The target is a reverse transcriptase-like protein from Planococcaceae, or possibly one domain of it.

Target sequence: MIQLFTDGASSGSPGTSGIGLFLKGEGHLIHISEPIADTNNHEAEFIALIRGLEEARALGTDFVLAHTDSKTVADAVQAKRTSNRTFQPYVQRLLTLIGTFDQCYVRWIPRKENRAADTLARRAIRTNETFRRSQ

Starting binder: MSAREREIRERTRREVFEILGDAINAVQDGDPNAEENAGEALREIVERGHAAITEEFLSRKNRKSKSPGDRRTLRWLIRVFRRVAREVEEEAQ

In silico complex, binder last:
Amino acid sequence: MIQLFTDGASSGSPGTSGIGLFLKGEGHLIHISEPIADTNNHEAEFIALIRGLEEARALGTDFVLAHTDSKTVADAVQAKRTSNRTFQPYVQRLLTLIGTFDQCYVRWIPRKENRAADTLARRAIRTNETFRRSQ
Amino acid sequence: MSAREREIRERTRREVFEILGDAINAVQDGDPNAEENAGEALREIVERGHAAITEEFLSRKNRKSKSPGDRRTLRWLIRVFRRVAREVEEEAQ
Repeated sequence: MIQLFTDGASSGSPGTSGIGLFLKGEGHLIHISEPIADTNNHEAEFIALIRGLEEARALGTDFVLAHTDSKTVADAVQAKRTSNRTFQPYVQRLLTLIGTFDQCYVRWIPRKENRAADTLARRAIRTNETFRRSQ
Repeated sequence: MSAREREIRERTRREVFEILGDAINAVQDGDPNAEENAGEALREIVERGHAAITEEFLSRKNRKSKSPGDRRTLRWLIRVFRRVAREVEEEAQ
């Protein structure tokens, strides 16, 4: 099982944006800090989860437990739909990615429990550089 | 199977998967309360009458696990589950 933690951040609506990804399990310990195109906090959170699931897919795992501190993202994935036209392409991509695993669940967690991903997302905004560390 | 029964099975599988993830994380972090916390979470599911769904899910994941570390944690969690299931059954008699 891979444990995935994601966070998206933006300095405005739109503004300078970045994502943080933390993956652990199956002998992996991976930290990713990645700048993204200017967007808002909600879109950044969707992009973070998409990118996190893509990284988990690249590991070849069968089982993923993904964590987000965005209730908007968690609720949309659990409902398998959104009424927001801006979010519909993100939700569609997420459902496709989730379907590639044997089991993949996305749950909401409080921000205080997502500090590693939050730090990585803020680092991406601050540095405007991709950072990757794998152990 | 009815739509409601299918929904209960899916919800229970999700809950057990989350308990498994939390247990793996706690064991890797050296949490001394890992067994107690996993046992309490599984007990709630068993008390709701979902022991069979839980056993099926854990046994299937144990068979499909490719990681030796994950297999050890799954076997440990199956032992915790079986202990909790016996305790709940005995208390009901």

All structures and binding changes here are computed predictions, not laboratory measurements.

## Variant 1

In the starting binder, Glu18 rests against target Arg107, while Lys64 touches target Phe63 and forms a salt bridge with Asp102. What do Glu18Ser and Lys64Arg do?

Predicted affinity falls sharply, so the starting design remains the current lead. Ser18 still touches Arg107, and Arg64 pairs with target Asp62 instead. Binder Arg14 loses its hydrogen bond to the target's Val106 backbone. Shortening residue 18 may weaken this region, though neither replacement is tested alone.

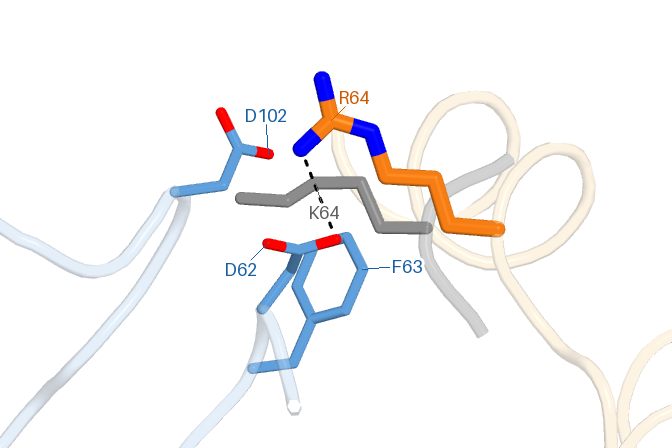
Lys64Arg near target Asp62, Phe63 and Asp102, with the old binder overlaid on the new pose (old side chain gray, new orange, target blue). Throughout, dashed lines are the polar contacts of just the one model drawn; some don't hold up in repeat predictions, and the text doesn't count them.

## Variant 2

Binder Ser65 sits in a loop, with no consistent target contact. How does Ser65Met fare?

It is predicted to bind more tightly and becomes the current lead. Met65 reaches target Met1 and Phe63, probably covering a greasy surface that serine is too short and polar to use.

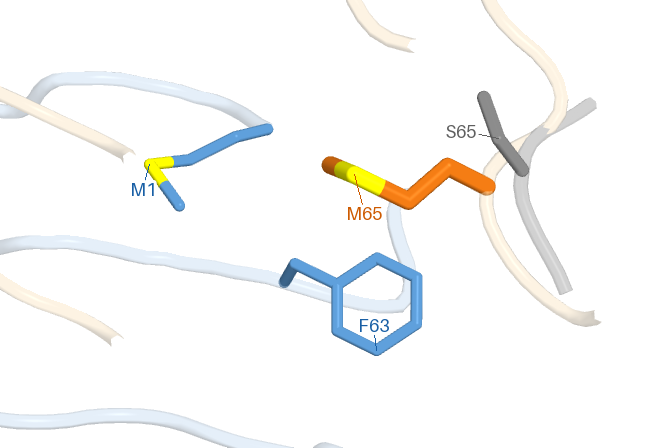
Ser65Met with target Met1 and Phe63.

## Variant 3

Binder Arg14 touches target Tyr105 and hydrogen-bonds to the Val106 backbone. Binder Asp22 pairs with target Arg107, and binder Asp70 hydrogen-bonds to the target's Met1 backbone, near the like-charged Glu26. What follows from Arg14Ile, Asp22Val and Asp70Glu?

The variant scores far below the current lead and is dropped. The binder shifts: Ile14 lies against Tyr105 and Arg107, Val22 only grazes the target, and Glu70 has no lasting partner. Losing those polar links together is a plausible cause.

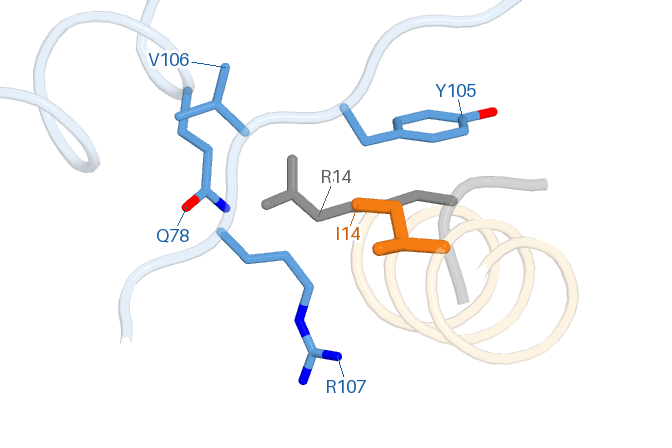
Arg14Ile with target Gln78, Tyr105, Val106 and Arg107.

## Variant 4

Binder Arg60, in helix 3, has no regular partner, and loop residue Ser67 just brushes target Glu26. What happens with Arg60His and Ser67Tyr?

Binding is far less likely, by the model, and the current lead stays. No reliable bound arrangement emerges, and the sparse original contacts do not explain why.

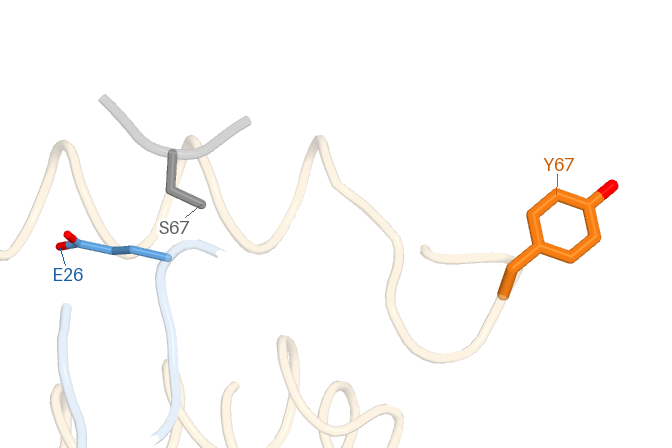
Ser67Tyr near target Glu26, overlaid on the earlier design's pose.

## Variant 5

Binder Phe17, in helix 1, nestles among target Met1, Phe63, Val64, Leu65, Gln103 and Tyr105. Binder Glu18 and Asp70 meet target Arg107 and Met1, respectively. How do Phe17Leu, Glu18Gln and Asp70Gln fare?

They are predicted to be very harmful together and are discarded. The model cannot place the binder with confidence. Altered packing at 17 or the removal of two negative charges could be responsible.

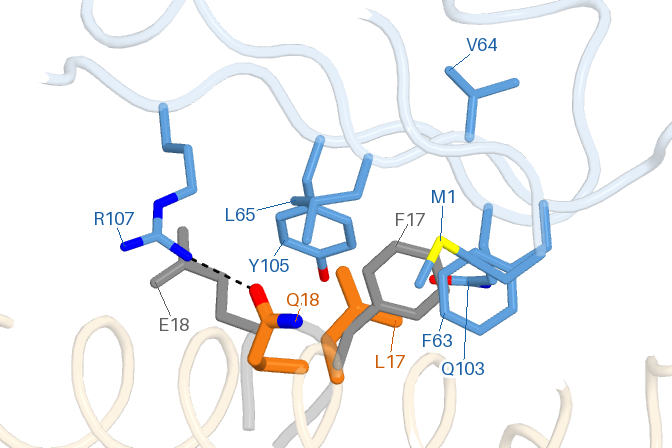
Phe17Leu and Glu18Gln near target Phe63, Leu65, Tyr105 and Arg107.

## Variant 6

Binder Arg13 touches target Gln103, binder Arg14 holds target Tyr105 and Val106, and binder Lys64 meets target Phe63 and Asp102. What comes of Arg13Phe, Arg14Gln and Lys64Phe?

Predicted affinity falls steeply, leaving the current lead in place. The modelled complex is uncertain, but phenylalanine cannot keep the salt bridge to Asp102, which may contribute.

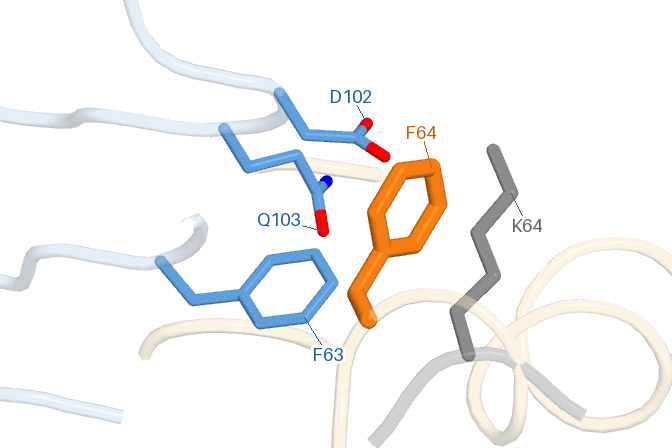
Lys64Phe near target Phe63, Asp102 and Gln103, overlaid on the earlier design's pose.

## Variant 7

Binder Phe17 occupies the patch around target Phe63 and Tyr105, and binder Asn25 leans on target Gln3. What is the effect of Phe17Tyr and Asn25His?

The pair scores far below the current lead and is set aside, with no dependable bound structure. Burying tyrosine's hydroxyl in a largely nonpolar patch could be costly, though His25 may also be at fault.

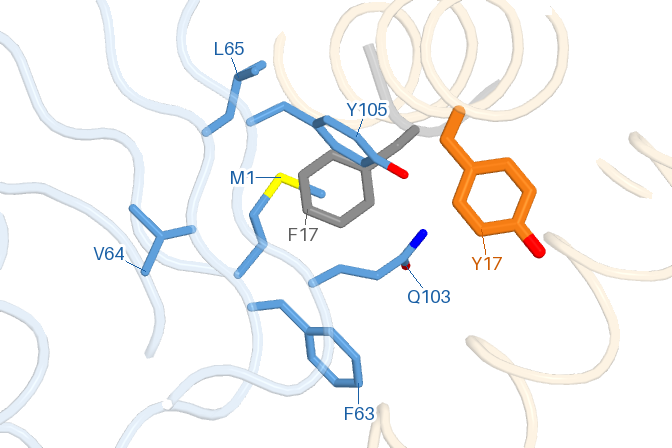
Phe17Tyr near target Met1, Phe63, Leu65 and Tyr105, overlaid on the earlier design's pose.

## Variant 8

Binder Glu18 touches target Arg107, binder Lys64 meets target Phe63 and Asp102, and binder Ser67 skims target Glu26. What do Glu18Tyr, Lys64Arg and Ser67Tyr do?

Predicted affinity rises, and all three enter the current lead. Tyr18 lies against target Leu65 and Arg107 and hydrogen-bonds to the Val106 backbone. Arg64 keeps the Asp102 salt bridge, and Tyr67 settles against Glu26. The latter two replacements also appear in earlier losing variants, so Tyr18 is a tempting but unproven explanation.

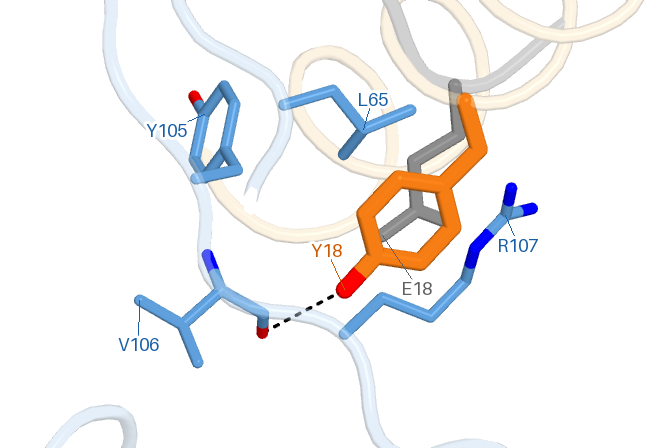
Glu18Tyr with target Leu65, Tyr105, Val106 and Arg107.

## Variant 9

Binder Arg14 now touches target Gln78 and Tyr105, binder Tyr18 spans target Leu65, Val106 and Arg107, and binder Met65 covers target Phe63. How do Arg14Tyr, Tyr18Ile and Met65Ser fare?

The variant is predicted to bind much more weakly and is not kept. Tyr14 misses Gln78, Ile18 lacks the backbone hydrogen bond, and Ser65 hardly reaches Phe63. Undoing the Variant 2 gain probably accounts for part of the drop.

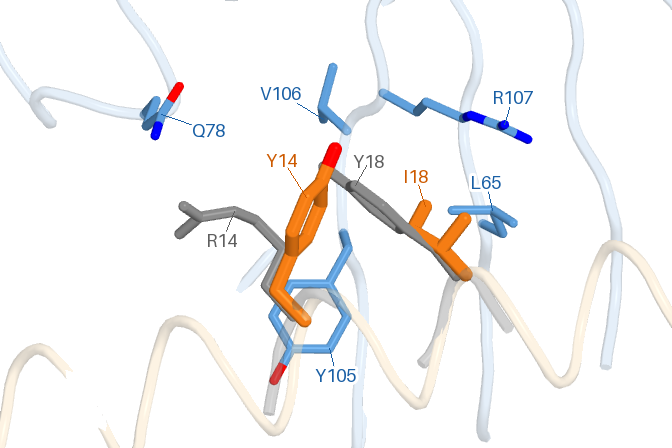
Tyr18Ile and Arg14Tyr with target Leu65, Gln78, Tyr105 and Arg107.

## Variant 10

Binder Gln28, in helix 1, has no persistent target contact. What does Gln28Glu do?

It is predicted to be harmful, so Gln28 stays. Glu28 finds no partner either, while binder Lys61 loses a salt bridge to target Asp102. Added negative charge may matter, but the contacts offer no direct explanation.

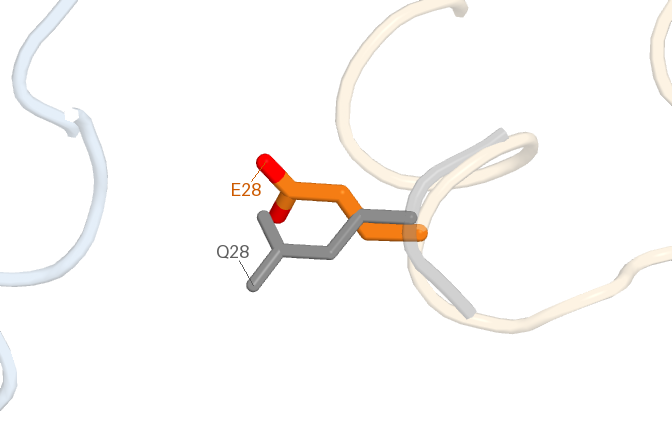
Gln28Glu, with no target residue close enough to draw.

## Variant 11

Binder Arg60 still lacks a partner, while neighboring Lys61 touches target Phe63 and bonds to Asp102 and Gln103. What follows from Arg60His and Lys61Leu?

This variant scores above the current lead and replaces it. His60 hydrogen-bonds to Asp102, Leu61 rests on Phe63, and binder Arg64 adds contacts with target Asp62 and Phe63. The pair may divide lysine's polar and nonpolar jobs between better-suited residues. His60 also appears in Variant 4, so its value may depend on context.

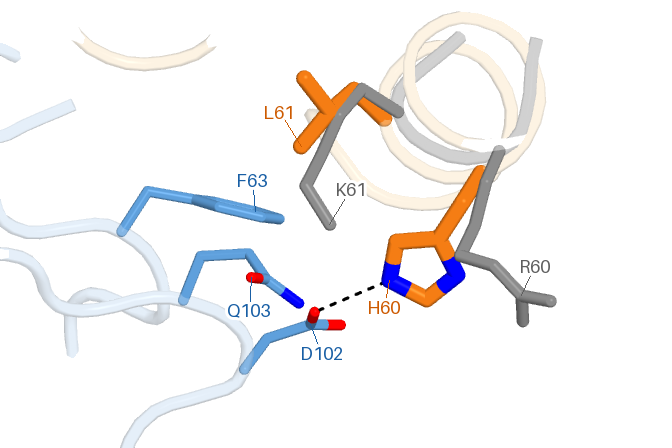
Lys61Leu and Arg60His with target Phe63, Asp102 and Gln103.

## Variant 12

Binder Asn25 hydrogen-bonds to target Gln3, and binder Phe57 lies against target Gln103. What happens with Asn25Pro and Phe57Tyr?

Predicted affinity hardly moves, and the current lead stands. Pro25 only grazes Gln3, while Tyr57 adds a hydrogen bond to Gln103. The changes may cancel, or both may matter little.

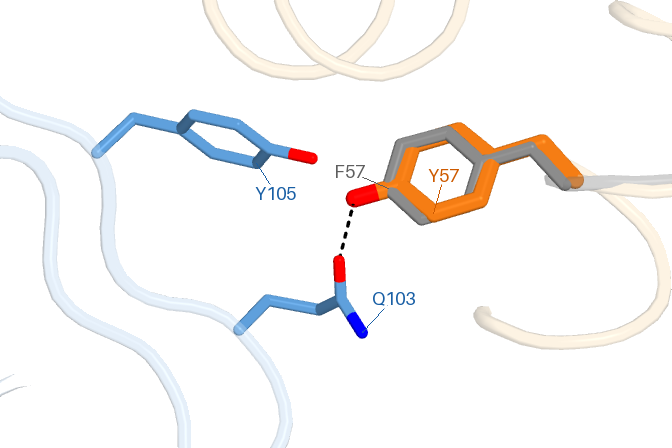
Phe57Tyr with target Gln103 and Tyr105.

## Variant 13

Binder Glu10 pairs with target Lys80, binder Phe17 fills the patch by target Tyr105, and binder Tyr18 bonds to the target's Val106 backbone. How do Glu10Asp, Phe17Ile and Tyr18Phe fare?

They are predicted to be harmless but are not adopted. Asp10 loses the salt bridge, Ile17 retains target Leu65, Gln103 and Tyr105, and Phe18 keeps target Leu65 and Arg107. At 18, the ring seems to matter more than the hydroxyl.

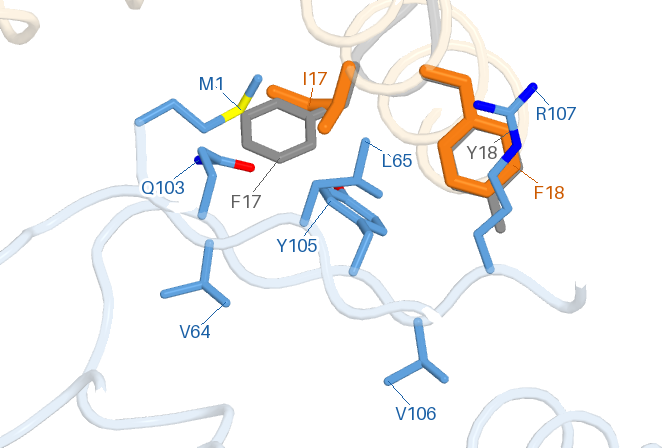
Phe17Ile and Tyr18Phe with target Leu65, Gln103, Tyr105, Val106 and Arg107.

## Variant 14

Binder Phe17 reaches across target Met1, Phe63, Val64, Leu65, Gln103 and Tyr105. What does Phe17Met do alone?

It scores level with the current lead, which keeps phenylalanine. Met17 holds on to Met1, Gln103 and Tyr105. A nonpolar chain apparently suffices here, so Variant 5 cannot simply be blamed on losing the ring.

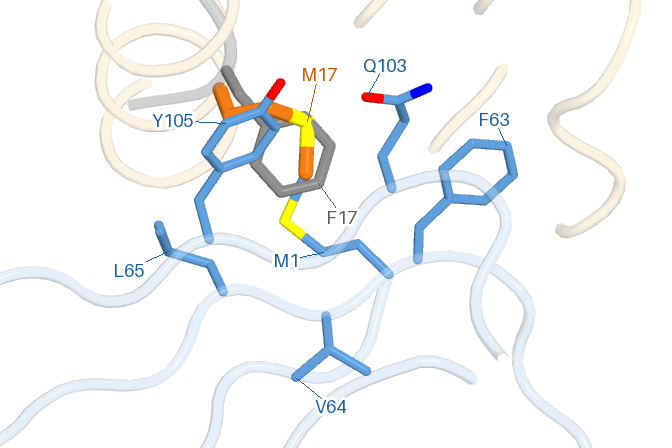
Phe17Met with target Met1, Phe63, Gln103 and Tyr105.

## Variant 15

Binder Tyr67 rests against target Glu26. What is the effect of Tyr67Asp?

Binding is about as likely as before, by the model, and Tyr67 stays. Asp67 still touches Glu26 despite their like charges, suggesting that this loop position is undemanding.

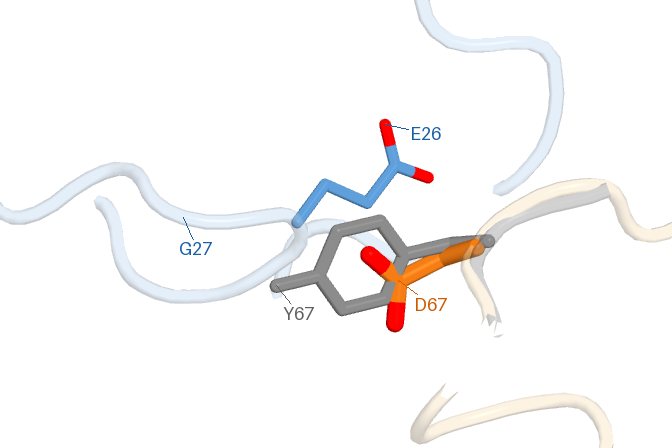
Tyr67Asp with target Glu26 and Gly27.

## Variant 16

Binder Asp22, in helix 1, forms a salt bridge with target Arg107. What does Asp22Gly do?

Predicted affinity is essentially unchanged, and the current lead is retained. Gly22 makes no lasting contact, so the bridge appears dispensable here, perhaps because binder Tyr18 also engages Arg107.

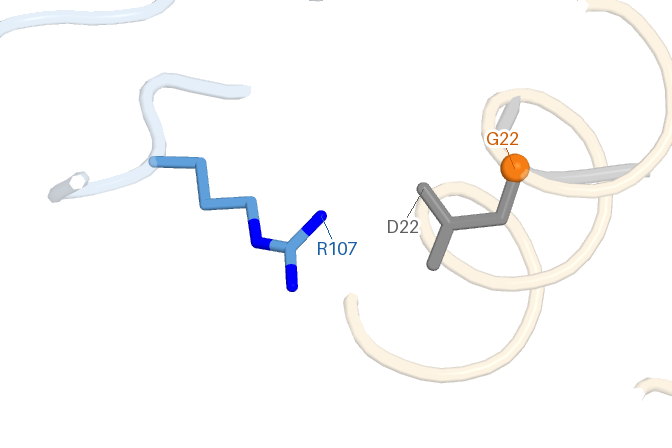
Asp22Gly with target Arg107.

## What the target wants

The best design is Variant 11, which carries Glu18Tyr, Arg60His, Lys61Leu, Lys64Arg, Ser65Met and Ser67Tyr. It is predicted to bind far more tightly than the starting binder, with a confidently modelled interface.

Final binder: MSAREREIRERTRREVFYILGDAINAVQDGDPNAEENAGEALREIVERGHAAITEEFLSHLNRRMKYPGDRRTLRWLIRVFRRVAREVEEEAQ

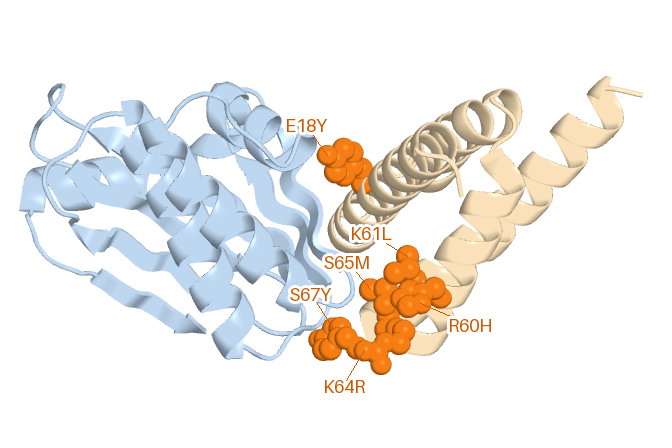
The final complex, with the target pale blue, the binder pale orange and changed side chains as orange spheres.

The predictions favor nonpolar coverage of the target's strands around Phe63, Leu65 and Tyr105. On the binder, that means phenylalanine, methionine or isoleucine at 17, an aromatic ring at 18, and methionine at 65, the only gain shown by a lone replacement. They also favor Leu61 on target Phe63, flanked by His60 and Arg64 to meet the acidic Asp102 and Asp62. Binder positions 22 and 67 look more forgiving.

The predictions argue against serine at 65 and glutamate at 28. Replacing binder Arg14 or Asp70, putting tyrosine or leucine at 17, and removing the positive charge at 64 also look risky, though these occur only alongside other replacements.